Client: My target is peptide deformylase, the enzyme that removes the formyl group from newly made proteins. The site is formed mainly by loops, with helices and strands alongside.

Target sequence: MAIRQIRVVPDPVLRTACEPVETITPAVHQLVTDLLDTVNDPGRAGLSANQIGVSLRVFSYNIGGKLGYVINPIIVETSGEQYGEEGCLSVPNLWYPTRRADYAKVKGINLQGKEITLEGKGLMGRMLQHECDHLDGHVYLDRLEKDARRQAMRQLRSR

Starting minibinder: QLPPFFAGFGRPIIKELIKELEEISGKKISFEKVVEELAKKEPKNQNDFIDYLKKVLDKLVNQ

Folding the sequences together gives this model.
Amino acid sequence: MAIRQIRVVPDPVLRTACEPVETITPAVHQLVTDLLDTVNDPGRAGLSANQIGVSLRVFSYNIGGKLGYVINPIIVETSGEQYGEEGCLSVPNLWYPTRRADYAKVKGINLQGKEITLEGKGLMGRMLQHECDHLDGHVYLDRLEKDARRQAMRQLRSR
Amino acid sequence: QLPPFFAGFGRPIIKELIKELEEISGKKISFEKVVEELAKKEPKNQNDFIDYLKKVLDKLVNQ
Repeated sequence: MAIRQIRVVPDPVLRTACEPVETITPAVHQLVTDLLDTVNDPGRAGLSANQIGVSLRVFSYNIGGKLGYVINPIIVETSGEQYGEEGCLSVPNLWYPTRRADYAKVKGINLQGKEITLEGKGLMGRMLQHECDHLDGHVYLDRLEKDARRQAMRQLRSR
Repeated sequence: QLPPFFAGFGRPIIKELIKELEEISGKKISFEKVVEELAKKEPKNQNDFIDYLKKVLDKLVNQ
């Protein structure tokens, strides 16, 4: 198994809403394996399938050295607020303060089709919201206020 | 030049651990010095990165 290449803006796969997994096939098992292997690199907290070119609703995470994944995730609860720097593998060399809920709860399924719940505050909460946004075809720059987002887009174009 | 672990959530991870250690120790820790020390090695995975970061932080606190 290999570390997959990260797709970067303006790759169209990052702007296309991902499709639900309807059947857990060997390809879905392989996708989860690739996502887990790839998110294990240093400094990576989460990785959505479209960031490695697969438009399916799956993401992996690595928080505190604990690896995990979820299929067909849906945010079912958020509360509180946090404001801190956020970055993205698909938006290299940019970091912006980004407002998120502090707490997030996500439900989805595992490879056995069994329901699982992911939840947390702080870094975990930020990651859950960040990855769910990716699966909807958004990048964290979409969460910036108008002036900051305009500046960020100018920096991307000047690259 | 920025180390590979800065992509994604690397900066939030580093800053969170610095904040926790500053609260426990009562000492200030330079983010720039932490990054300079971290850049001396290439961690193999997330666990290796966290272990190395903790060693760097311990070193800088005890100076």

Consultant: All the structures and outcomes here are computed predictions, untested by experiment. Each mutant is compared with the parent sequence, meaning the best design so far.

Client: Binder Gln46, in the third helix, hydrogen-bonds to the backbone of target Asn40 and Gly43 and rests against Asn62. How does Gln46Tyr change binding?

Consultant: It is predicted to erode binding. No reliable pose emerges; perhaps the bulky ring fits poorly against this target loop.

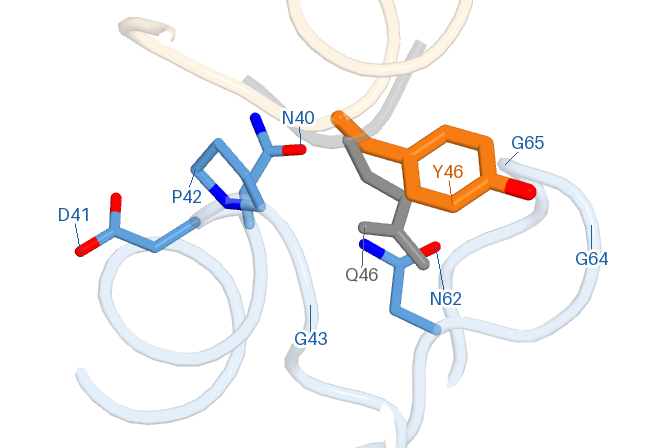
Gln46Tyr near target Asn40, Gly43 and Asn62, with the old side chain gray, the new one orange and target residues blue. Throughout, dashed lines are the polar contacts of just the one model drawn; the description keeps to bonds found in a majority of the models.

Client: Binder Arg11 forms a salt bridge with target Glu85 and touches Trp95, while binder Asn45 grazes target Asn40 and Pro42. Is the effect of Arg11Tyr with Asn45Ser positive, negative or null?

Consultant: Negative for predicted affinity, with the binder's placement uncertain. Losing the charge pair is a plausible cause, but neither substitution is isolated.

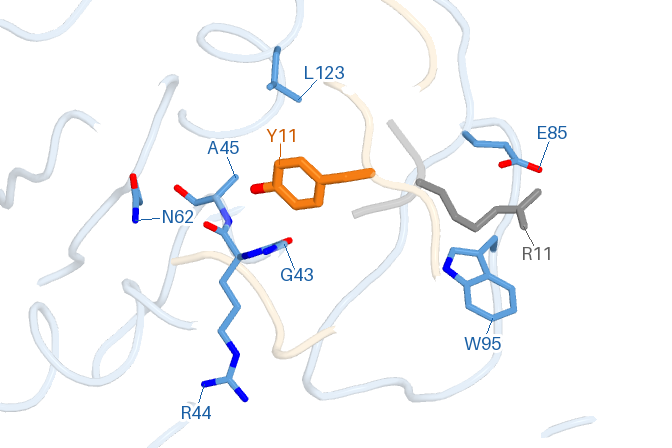
Arg11Tyr laid onto the parent's pose, near target Glu85 and Trp95.

Client: Binder Glu16 brushes target Leu123, and binder Phe49 covers target Pro42 and Gly43. Does Glu16Phe with Phe49His bring stronger binding?

Consultant: No, modelled binding weakens, and the new contacts are unclear. Polar histidine may cover proline less well, though either substitution could be responsible.

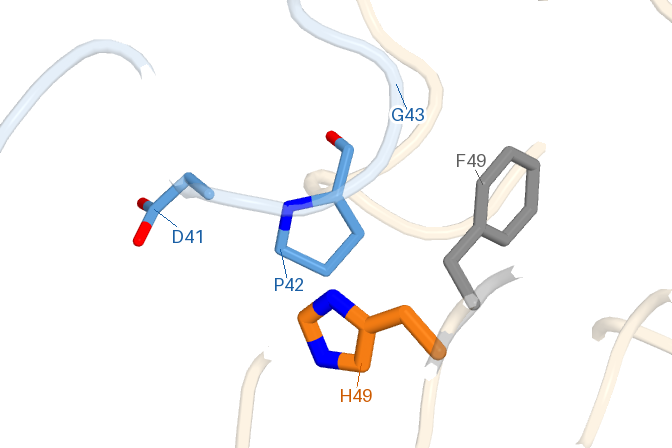
Phe49His laid onto the parent's pose, near target Pro42 and Gly43.

Client: Binder Lys15 also pairs with target Glu85. Is Lys15Ile, together with neighbouring Glu16Gly, deleterious?

Consultant: Yes, it is predicted to be, and no dependable pose results. Isoleucine cannot form a salt bridge, and glycine may loosen the binder's first helix.

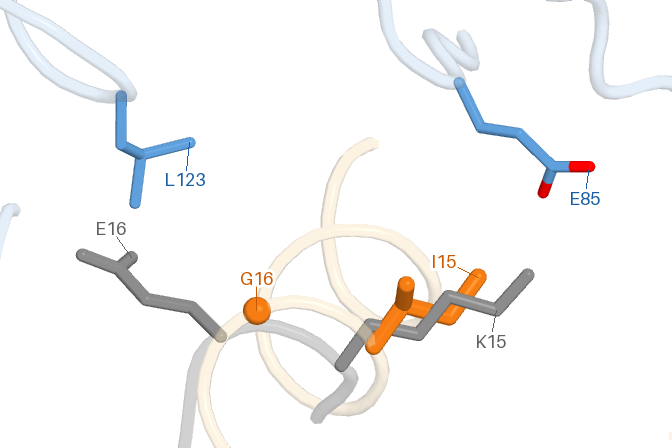
Lys15Ile and Glu16Gly with target Glu85 and Leu123.

Client: Phe5, in the binder's opening loop, lies against target Pro42. Does Phe5Asp improve recognition?

Consultant: No, computed recognition worsens, leaving the pose unresolved. Aromatic rings stack well on proline, and a small charged group is probably a poor replacement.

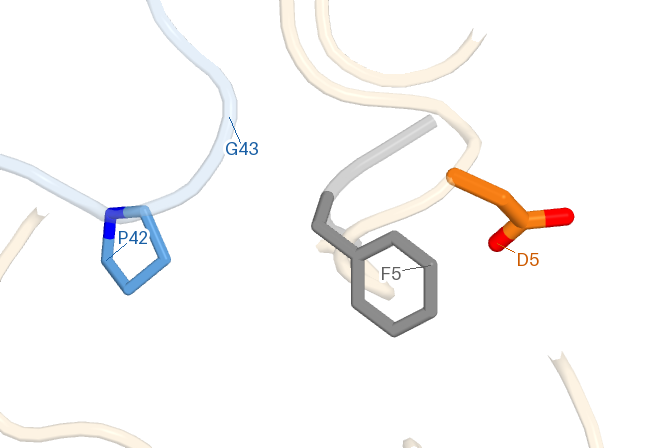
Phe5Asp with target Pro42 and Gly43.

Client: Next along that loop, Phe6 leans on target Trp95. Gain, loss or no change from Phe6Leu?

Consultant: A large predicted gain, so Leu6 joins the parent sequence. It touches the same tryptophan, so the contacts alone don't explain this. A smaller hydrophobic group may let the loop settle better.

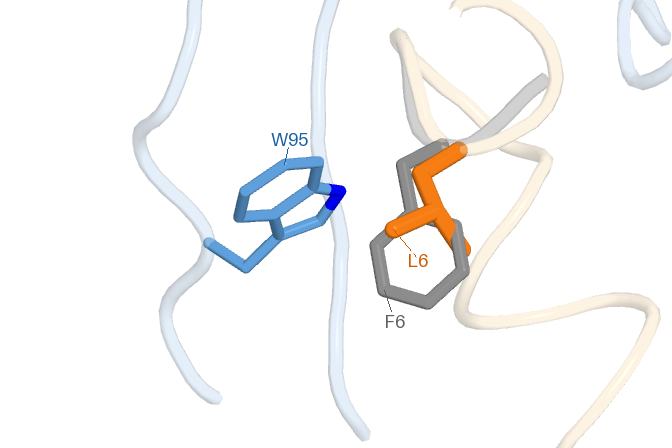
Phe6Leu beside target Trp95.

Client: Binder Leu2, in the same loop, now sits against target Asn93 and Trp95. What does Leu2Val do?

Consultant: It leaves predicted binding about as is, and Leu2 stays. The shorter valine hardly reaches either partner, suggesting that this packing contributes little.

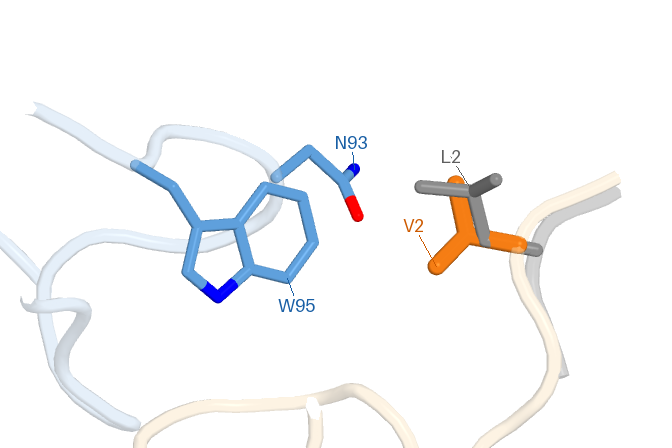
Leu2Val with target Asn93 and Trp95.

Client: Asn47, in the binder's third helix, skims target Gly65. Is Asn47Tyr positive, negative or null?

Consultant: Negative, by prediction. Tyrosine finds no lasting partner, and binder Leu6 loses its contact with target Trp95, so the added bulk may shift how the binder sits.

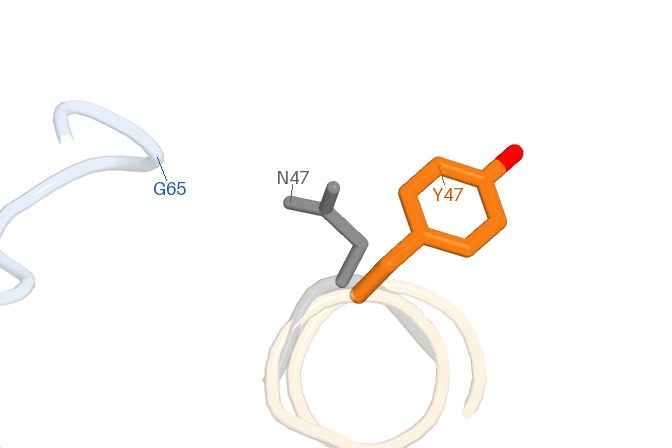
Asn47Tyr near target Gly65.

Client: Returning to binder Phe5 on target Pro42, does Phe5Thr bind more strongly than the parent sequence?

Consultant: No, expected binding weakens greatly, with no trustworthy pose. Threonine is uncharged, so the missing ring looks like the problem it shares with aspartate.

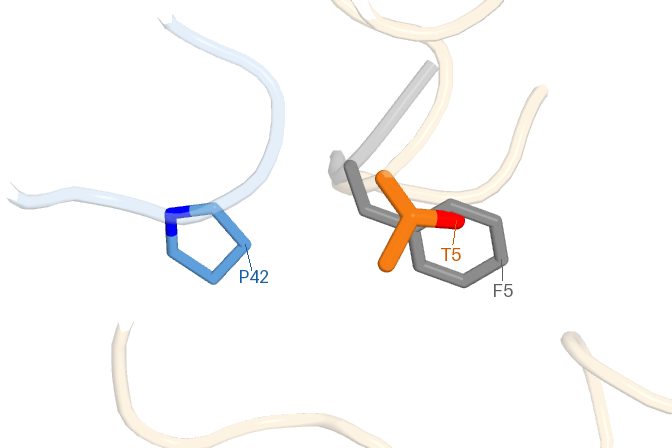
Phe5Thr beside target Pro42.

Client: Binder loop residue Ala7 only just reaches target Gly43, Leu89 and Trp95. Is Ala7Gln deleterious?

Consultant: No, it is predicted to be advantageous and is carried forward. Glutamine lies against target Pro92 and hydrogen-bonds to Asn93, including its backbone. Its length and amide tip probably let it engage a loop beyond alanine's reach.

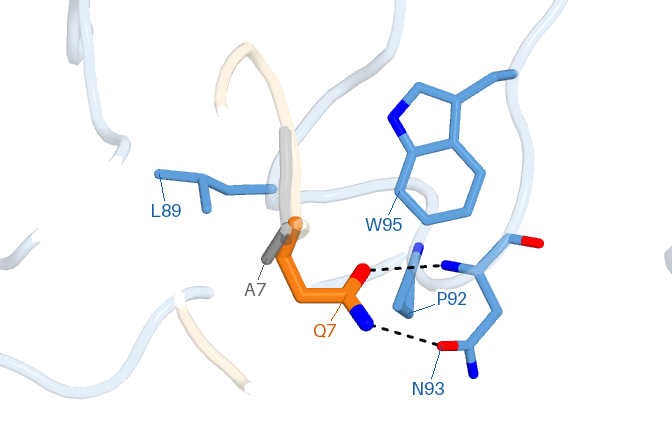
Ala7Gln with target Leu89, Pro92, Asn93 and Trp95.

Client: Binder Gly8 makes a backbone hydrogen bond to target Trp95. Does Gly8Ala, combined with Phe5Val at the proline contact, improve recognition?

Consultant: No, modelled recognition worsens sharply, and the binder cannot be placed with confidence. Losing the ring may be enough to explain that, so the cost of alanine is unknown.

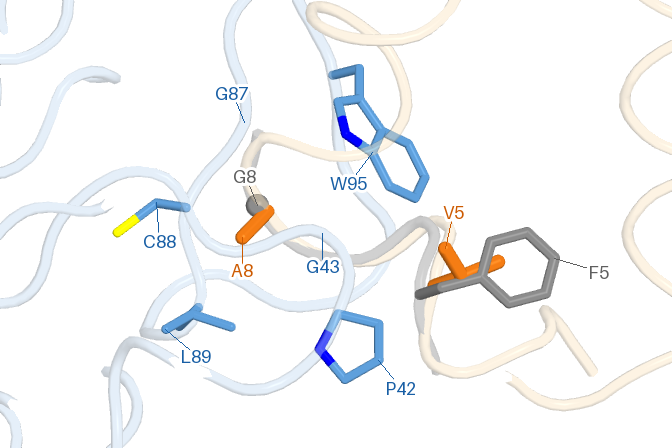
Gly8Ala and Phe5Val with target Pro42, Leu89 and Trp95.

Client: Phe9, in the binder's first helix, nestles among target Ala45, Glu86, Leu123, Arg126, Met127 and His130. Gain, loss or no change from Phe9Tyr?

Consultant: A predicted loss. Tyrosine stays in the pocket but gives up Glu86 and Arg126. Nearby, binder Pro12 picks up target Glu85 and Trp95, binder Ile13 trades target Gly43 for Leu123, and binder Lys15 stops packing against target Glu85. The hydroxyl may fit this largely hydrophobic pocket poorly and displace the helix.

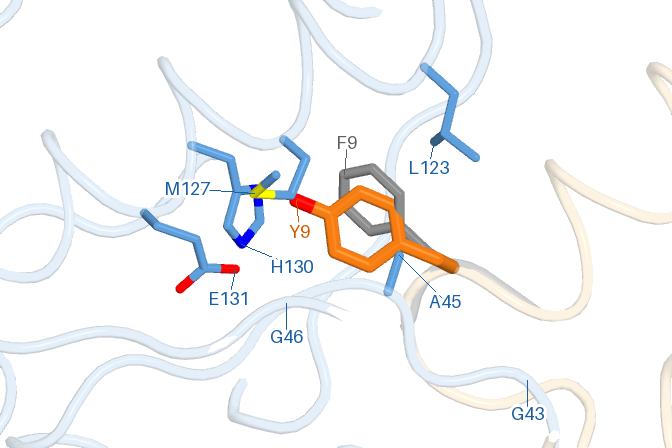
Phe9Tyr among target Ala45, Leu123, Met127 and His130.

Client: Further along that helix, Glu16 lightly touches target Leu123, and binder Leu17 has no consistent target contact. How does Glu16Asn with Leu17Tyr change binding?

Consultant: It boosts computed binding, and both substitutions enter the parent sequence. Asn16 has no steady partner, Tyr17 grazes target Gly64, and binder Ile50 now packs against that glycine. Closer seating there may help, but neither substitution can take the credit alone.

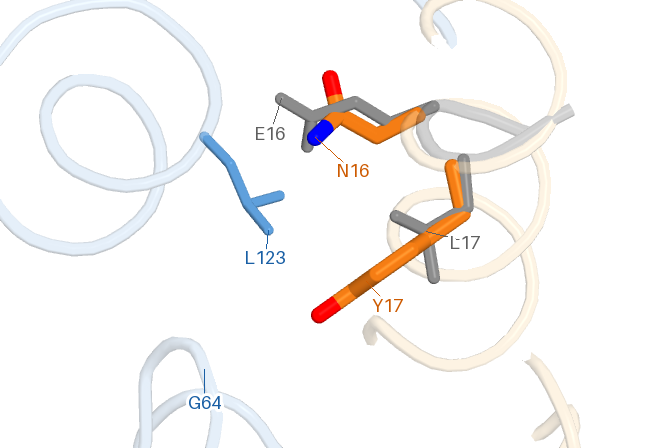
Glu16Asn and Leu17Tyr with target Gly64 and Leu123.

Client: Binder Phe5 still rests on target Pro42. Is the effect of Phe5Ser positive, negative or null?

Consultant: Strongly negative for predicted affinity. Serine still meets the proline, but binder Arg11 loses its packing against target Glu85. Touching proline seems insufficient without a broad nonpolar face.

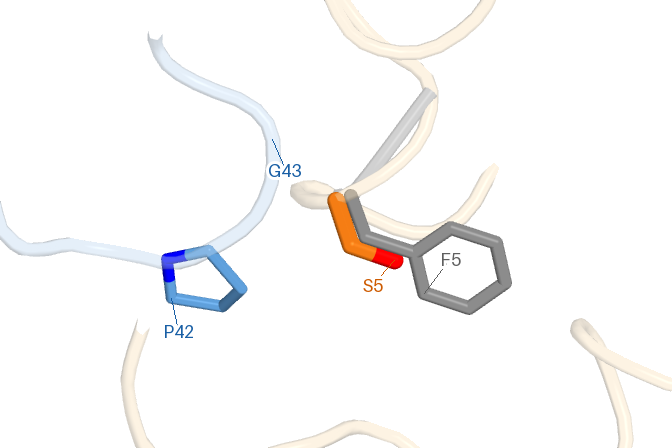
Phe5Ser with target Pro42 and Gly43.

Client: Does Leu2Thr, where the binder's leucine meets target Asn93 and Trp95, bring stronger binding?

Consultant: No, modelled binding roughly matches the parent sequence, which is retained. Threonine exchanges that packing for a hydrogen bond to Asn93, and binder Leu6 gains a backbone hydrogen bond to target Trp95. As with valine, the position appears tolerant.

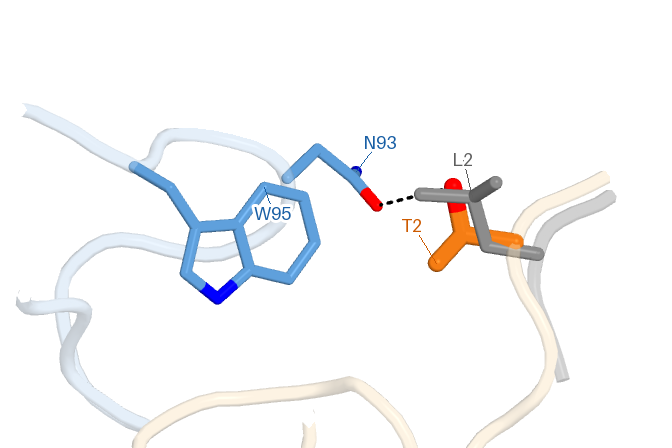
Leu2Thr with target Asn93 and Trp95.

Client: Binder Gln46 now hydrogen-bonds to the backbone of target Asn40, Gly43 and Arg44, and touches Asn62. Is Gln46Ser deleterious?

Consultant: No, it is predicted to be about neutral, and Gln46 stays. Serine keeps the backbone bond to Asn40, packs against it and hydrogen-bonds to Asn62. That may offset losing the Gly43 and Arg44 bonds and binder Ile50's contact with target Gly64. A small polar group seems to fit where tyrosine, in an earlier parent, does not.

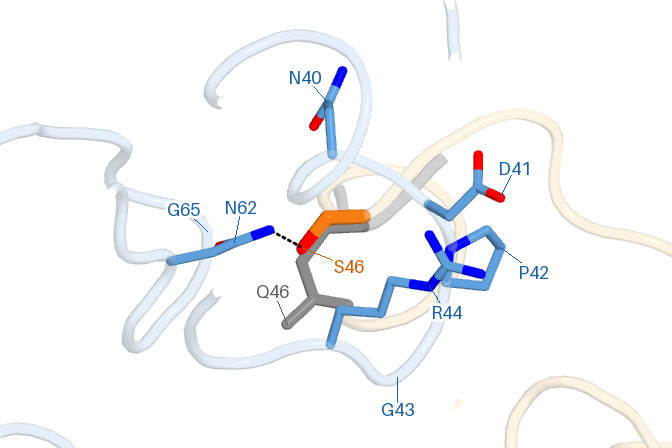
Gln46Ser with target Asn40, Gly43, Arg44 and Asn62.

Client: Which design ranks best overall?

Consultant: The one carrying Phe6Leu, Ala7Gln, Glu16Asn and Leu17Tyr. It ranks far above the start, and its interface is predicted with confidence.

Its sequence: QLPPFLQGFGRPIIKNYIKELEEISGKKISFEKVVEELAKKEPKNQNDFIDYLKKVLDKLVNQ

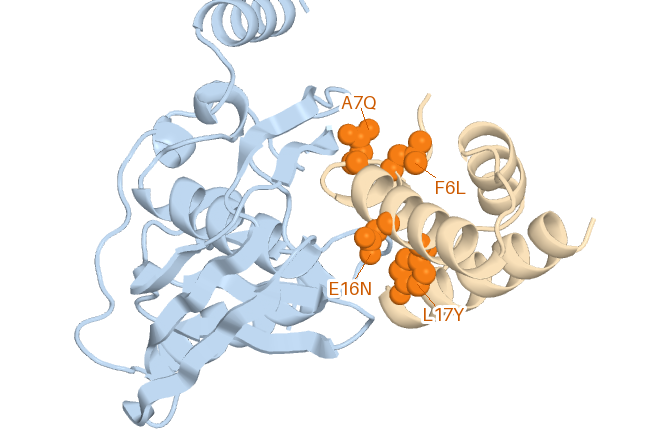
The final complex, with the target pale blue, the binder pale orange and side chains that differ from the start as orange spheres.

Client: What does this target want from a binder?

Consultant: The predictions favor phenylalanine at binder position 5, covering target Pro42, and at position 9, in the pocket around target Leu123, Met127 and His130. They prefer leucine to phenylalanine at binder position 6, although its packing on target Trp95 does not persist in the final design, and glutamine at position 7 to reach target Pro92 and Asn93.

On the less certain evidence of paired substitutions, they favor binder Arg11 and Lys15 opposite target Glu85, binder Phe49 over target Pro42, and binder Asn16 with Tyr17. Binder position 46 accepts glutamine or serine, and position 2 accepts leucine, valine or threonine. The clearest things to avoid in the binder are small side chains at position 5 and tyrosine at 9, 46 or 47.